Scientist: Which surface of the target does this binder cover?

Colleague: The target is a PadR family transcriptional regulator from Glutamicibacter. The binder, a nanobody, covers a pair of strands, the loop joining them and the neighbouring helices. All structures and binding effects we discuss are computed, not measured.

Scientist: The target sequence is: MRGTKTYNQLKRAFLPFAVLKSIQQGHTHGYAILQELEAMEISGIKSGTLYPLLRTLEEDGLVAATWETSDRGPARKIFELTADGKRNFEEMRNWIDTLT

The starting nanobody, numbered sequentially, is: QVQLVESGGGLVQAGGSLRLSCAASERISSLGAVGWFRQAPGKEREFVAAIIISDDRTDYADSVKGRFTISRDNNKNTISLQMNSLKPEDTAVYYCAALDPDIGDWEFEEETHWGQGTQVTVSS

Predicted starting complex, target first:
Amino acid sequence: MRGTKTYNQLKRAFLPFAVLKSIQQGHTHGYAILQELEAMEISGIKSGTLYPLLRTLEEDGLVAATWETSDRGPARKIFELTADGKRNFEEMRNWIDTLT
Amino acid sequence: QVQLVESGGGLVQAGGSLRLSCAASERISSLGAVGWFRQAPGKEREFVAAIIISDDRTDYADSVKGRFTISRDNNKNTISLQMNSLKPEDTAVYYCAALDPDIGDWEFEEETHWGQGTQVTVSS
């Protein structure tokens, strides 16, 4: 039942897990994270939703943010999972597996 | 809402120099990054240089490395772009741009603070 309110609410409830998964897969900056969320079929997420969530994840000690410079493009802020972030991601994944 | 105002543009002969300046309406120390982009007629806006405010690290497009230097003056609350060895292909409107500390990604153009631009024309 794609497109139902209940279905979309469930996908949005998994947004923190999806963001951690995206970072774990190597999507380390905000725009890349948004593109991966679309690929996960979590649509309609904008910067105004993503960045407060990233801040919460950082405050919880699950991600770390640093500025990175590169030879190819403008400096940007990147996000990586911390040790706690990796552990919490695996615990969330395991718990989700029990639901399926 | 930070406002950015560029100055220092103009007409210069190839091989010459110009210094662009960007004044900010708020303290630059409250921003995440400040940079310069440019847009030539009929082309997309492209990255030129940026400075990360927290530690003064700088970043440059390959096409300007060694010729352009971005710097910051906290006393004047400005970011400058020293442009040396100018070439006709450097002709463009140059925009000062800034990111809030949390955003950190220039690809969100609506989250980026843009100046009005200053014209740089390099004659051959």

Binder G32, in CDR1, grazes target W67. Is binding predicted to be better with G32H?

Colleague: No, far worse. The model cannot place this variant reliably. Glycine has no side chain, so a histidine ring may simply not fit. The starting design remains the parent, on which the next mutation is made.

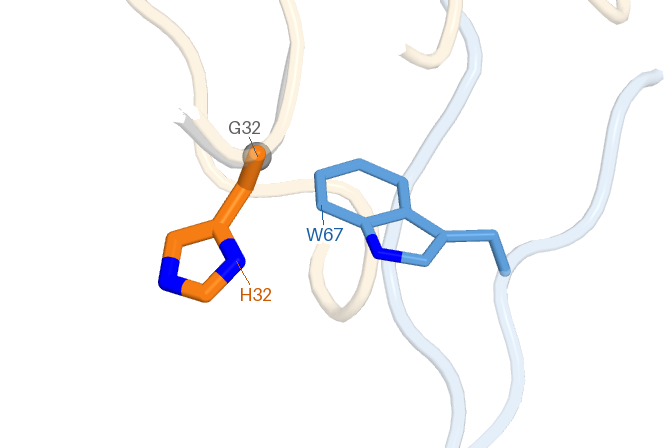
G32H laid onto the parent's pose near W67, with the old side chain gray, the new one orange and target residues blue. Dashes in these pictures mark polar contacts in a single prediction; the discussion ignores those that don't recur across predictions.

Scientist: Binder D59, in CDR2, touches target T69 and P74 and hydrogen-bonds to the A75 backbone. How would you classify the predicted effect of D59T?

Colleague: Binding is essentially unchanged. Threonine bonds to the target's G73 backbone instead and rests against P74 and A75, while binder D62 gains a salt bridge with target R72. The gains and losses seem to cancel, and the parent keeps D59.

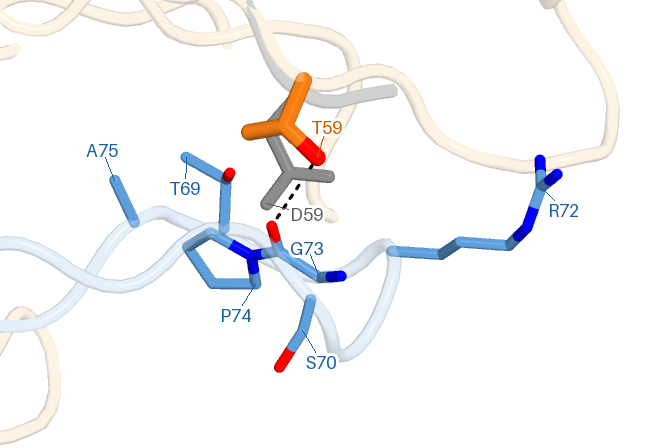
D59T with target T69, S70, R72, G73, P74 and A75.

Scientist: Binder L99, in CDR3, lies against target W67. How does L99F affect the computed favourability of binding?

Colleague: It drops sharply, and no dependable pose emerges. Phenylalanine is also hydrophobic, but its rigid ring is probably too bulky here.

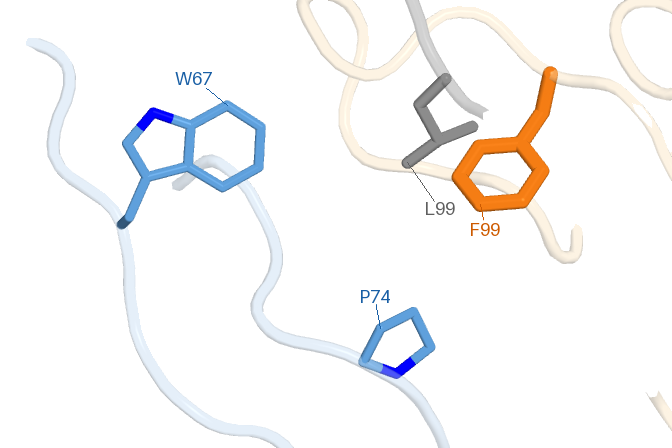
L99F with target W67 and P74.

Scientist: Binder G104, in CDR3, shares a backbone hydrogen bond with target K77. Does the G104A variant gain or lose predicted affinity?

Colleague: It loses a great deal, and its placement becomes uncertain. Even a methyl group may obstruct the close approach of the backbones, or the loop may need a conformation that glycine adopts most easily.

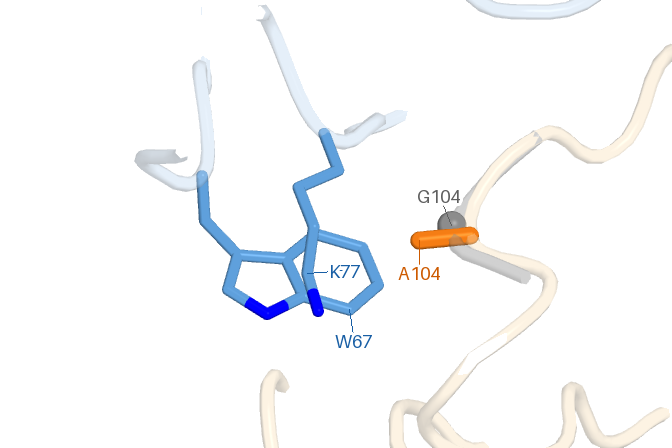
G104A with target W67 and K77.

Scientist: Binder A33, in CDR1, also contacts target W67. What does A33V do to the modelled affinity?

Colleague: It lowers it. Valine still touches W67, but binder L99 loses its contact there, and binder D62 sits near target D71, a like charge. The extra bulk may displace neighbours around the tryptophan.

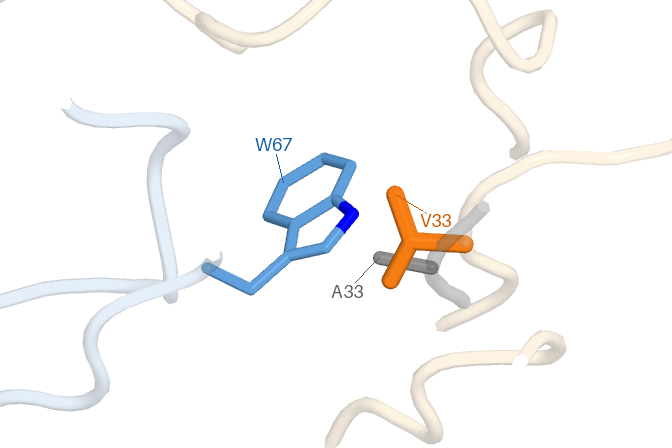
A33V with target W67.

Scientist: Is L99I, at the binder leucine resting on target W67, predicted to favour or disfavour binding?

Colleague: It favours binding, and this variant becomes the parent. Isoleucine keeps the W67 contact, so the contacts alone don't explain the gain. It is the same size as leucine but branches nearer the backbone, which may fit better.

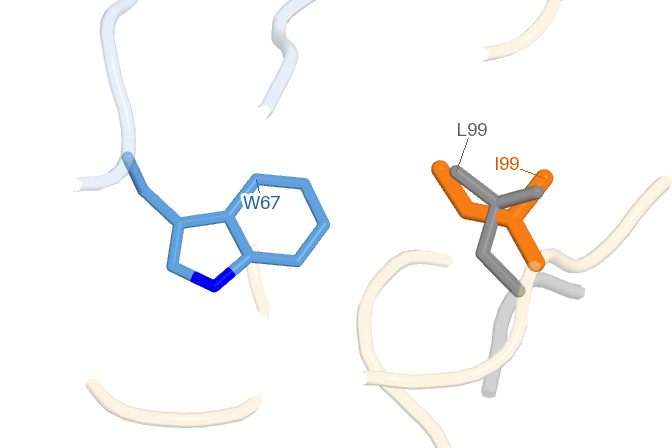
L99I with target W67.

Scientist: Binder E107, in CDR3, leans on target Y31. Is binding expected to improve with E107R?

Colleague: No, it is much worse. Arginine still touches Y31, but binder D105 loses its hydrogen bond to the target's G30 backbone. Reversing the charge near target R76 may cause repulsion and unsettle the loop.

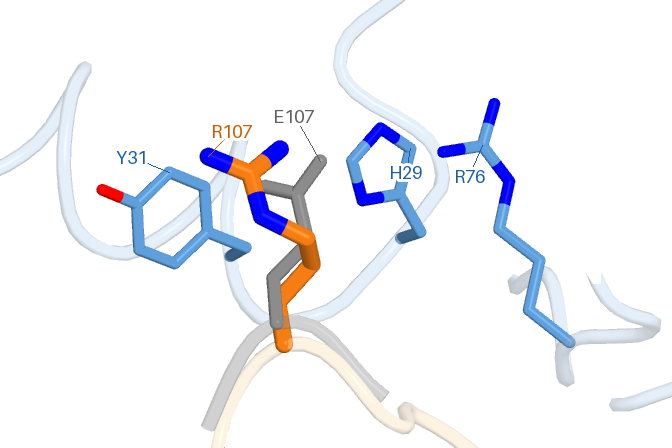
E107R with target H29, Y31 and R76.

Scientist: Binder G32 has only that faint contact with target W67. Is predicted binding increased, decreased or unchanged by G32R?

Colleague: Greatly decreased, with no trustworthy pose. Flexible arginine fares as poorly as histidine, which suggests that the position lacks room or depends on glycine's backbone freedom.

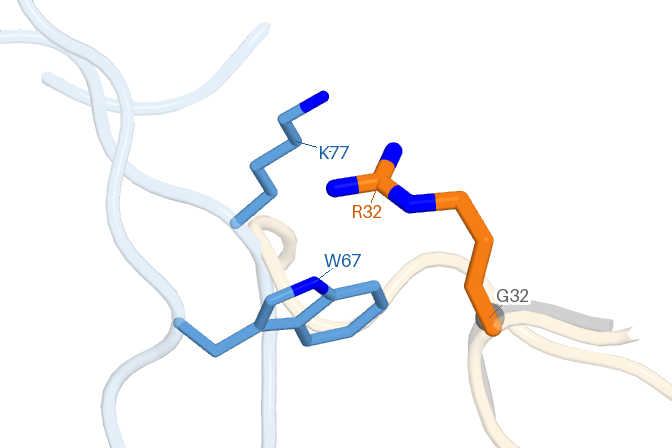
G32R laid onto the parent's pose, with target W67 and K77.

Scientist: The parent's I99 sits against target W67. What happens to the computed favourability of binding with I99V?

Colleague: It goes up, and this variant is the new parent. Valine only brushes W67, while binder D59 gains a hydrogen bond to the target's S70 backbone. Taken with phenylalanine, leucine and isoleucine, this suggests a cramped site where a compact, branched side chain lets the surrounding interface settle.

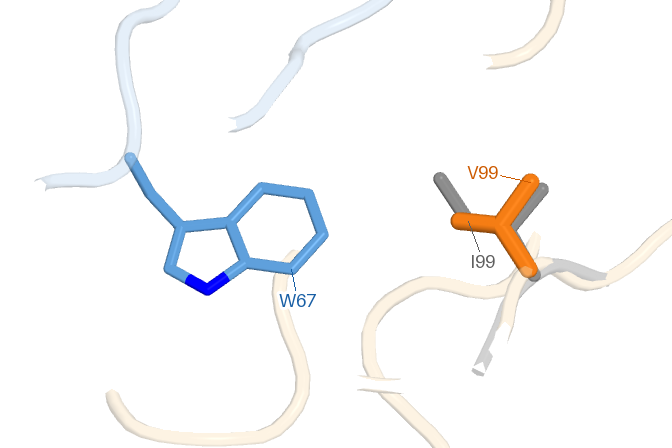
I99V with target W67.

Scientist: Binder F108, in CDR3, nestles among target G30, Y31, L34, S47 and Y51. Is the F108L variant predicted to gain or lose affinity?

Colleague: Neither; it is about the same. Leucine keeps only the contacts with the tyrosines, and binder E107 gains a salt bridge with target R76. A smaller hydrophobic group appears adequate, perhaps helped by that bridge. The parent retains F108.

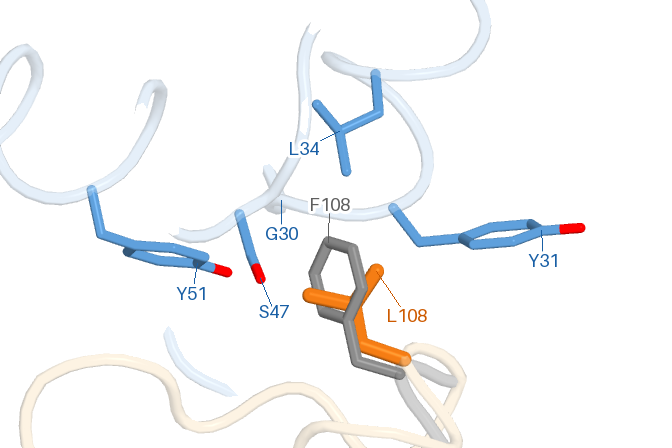
F108L with target G30, Y31, L34, S47 and Y51.

Scientist: The backbone of binder P101, in CDR3, hydrogen-bonds to target K77. What does P101N do to the expected affinity?

Colleague: It lowers it greatly, leaving the binder's position unclear. Asparagine could make the same backbone bond, so the likelier loss is proline's rigidity, which may hold the loop in shape.

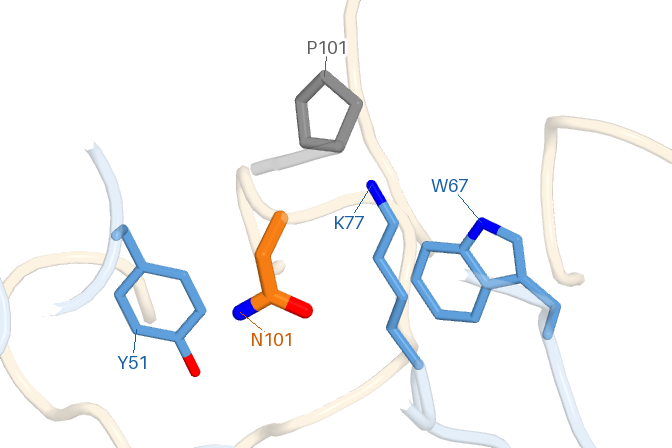
P101N laid onto the parent's pose, with target Y51, W67 and K77.

Scientist: Binder I103, in CDR3, rests on target Y51 and hydrogen-bonds to it through its own backbone. Does the model suggest I103F favours binding?

Colleague: It strongly disfavours it. Phenylalanine touches Y51 and also target S47, but the hydrogen bond disappears. The larger ring may push the backbone out of position.

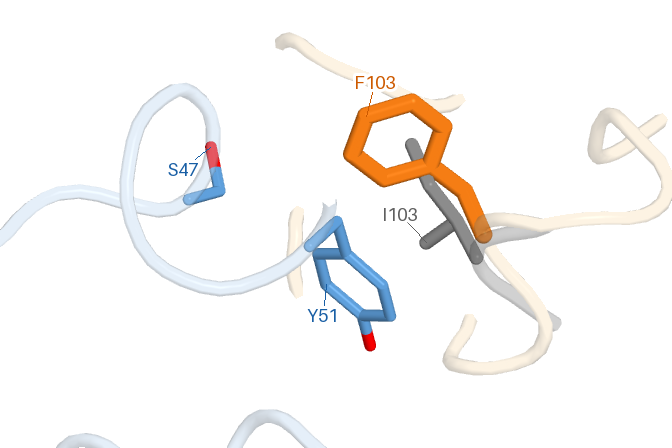
I103F with target S47 and Y51.

Scientist: Binder E111, in CDR3, lies against target S47 and hydrogen-bonds to it. Is the binder predicted to bind better with E111W?

Colleague: No, far worse, and the model finds no convincing arrangement. Tryptophan cannot accept a hydrogen bond as glutamate does, and its bulk may be hard to accommodate.

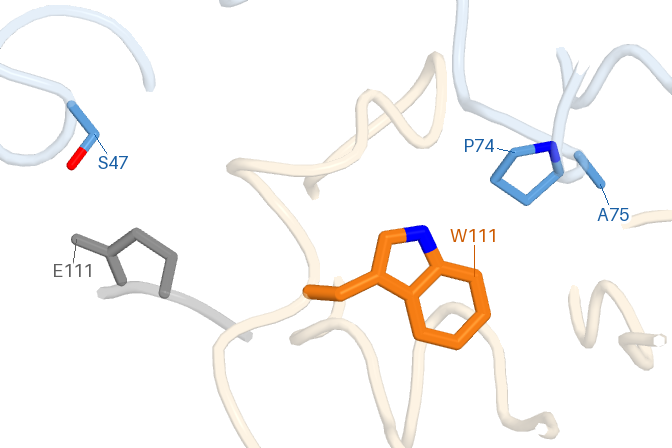
E111W laid onto the parent's pose, with target S47, P74 and A75.

Scientist: How would you classify the predicted effect of F108Y, at the binder ring lying among target G30, Y31, L34, S47 and Y51?

Colleague: Binding is greatly decreased. Tyrosine adds a hydrogen bond to the G30 backbone and loses the S47 contact. The bridge from binder E107 to target R76 appears again, so it doesn't guarantee a good result. Since leucine is tolerated, the hydroxyl may be too long or too polar for this pocket.

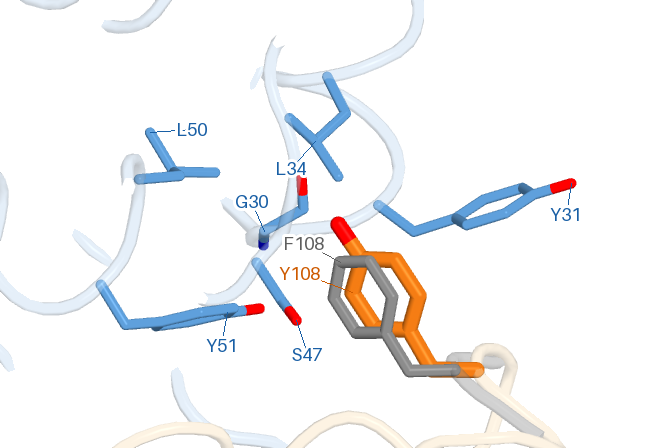
F108Y with target G30, Y31, L34, S47, L50 and Y51.

Scientist: Binder D102, in CDR3, starts out salt-bridged to target R55, but in the current parent only skims Y51, R55, K77 and F79. How does D102L affect the computed favourability of binding?

Colleague: It falls steeply. Leucine settles against R55, while binder D59 loses its contact with target T69 and its bond to the S70 backbone. A negative charge near R55 and K77 probably helps even without a direct bridge.

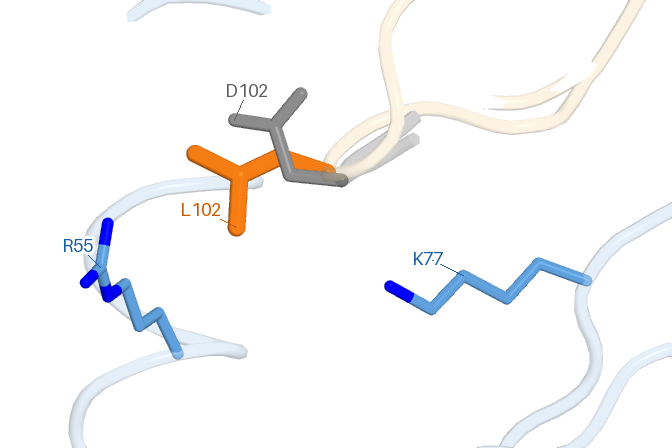
D102L with target R55 and K77.

Scientist: Binder R57, in CDR2, lies along target W67 and hydrogen-bonds to its backbone. Does the R57I variant gain or lose modelled affinity?

Colleague: It loses affinity. Both W67 interactions go, leaving a faint touch on target T69. Isoleucine has no side-chain hydrogen-bond donor and probably lacks the reach.

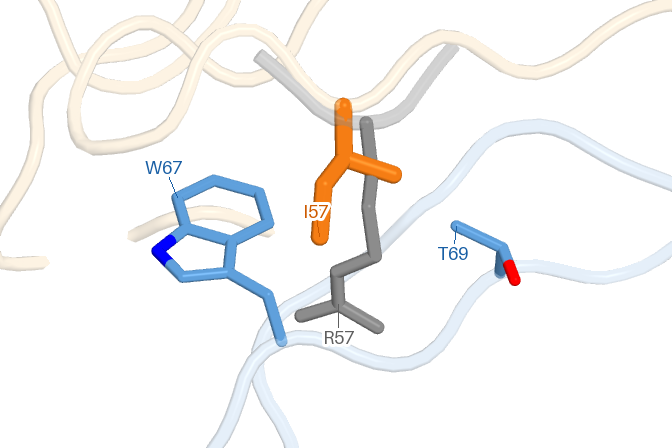
R57I with target W67 and T69.

Scientist: Binder I52, in CDR2, contacts target W67 and A75. What does I52M do to the predicted affinity?

Colleague: It lowers it drastically, and the pose becomes unreliable. Methionine is longer, unbranched and more flexible, so it may fit poorly where isoleucine sits snugly.

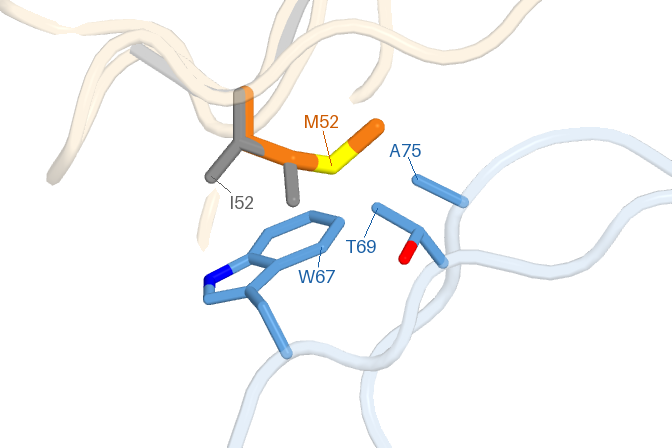
I52M laid onto the parent's pose, with target W67, T69 and A75.

Scientist: Which design comes out best overall?

Colleague: The one carrying only L99V, reached through isoleucine. It is predicted to bind far better than the starting design, though confidence in its interface is moderate.

Its sequence is: QVQLVESGGGLVQAGGSLRLSCAASERISSLGAVGWFRQAPGKEREFVAAIIISDDRTDYADSVKGRFTISRDNNKNTISLQMNSLKPEDTAVYYCAAVDPDIGDWEFEEETHWGQGTQVTVSS

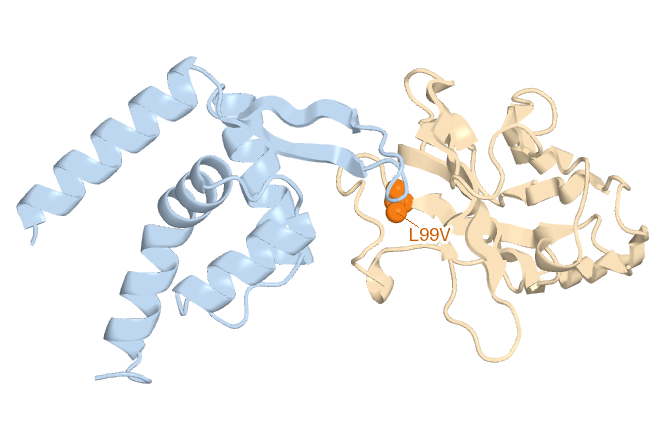
The final complex, with the target pale blue, the binder pale orange and the side chain that differs from the start shown as orange spheres.

Scientist: So what does this target want from a binder?

Colleague: Around target W67, the predictions favor compact binder residues: G32, A33, V99 and I52, with R57 reaching the target's backbone. Along the strand and loop, they favor P101 and G104 for the bonds to target K77, and a small polar residue at binder position 59, aspartate or threonine. Binder F37, F47 and W106 cover target P74, and K65 pairs with target D71, though no variant tests them.

On the helical side, they favor binder I103 against target Y51, and phenylalanine or leucine at 108 between target Y31 and Y51. They also favor the binder's acidic residues: D102 near target R55, E107 near R76 and E111 at S47, while the untested D105 bonds to target H29, G30 and Y31.

The predictions argue against extra bulk around W67, replacing the binder's G32, P101 or G104, enlarging the side chains at 103 or 108, and trading those acidic residues for hydrophobic or positive ones.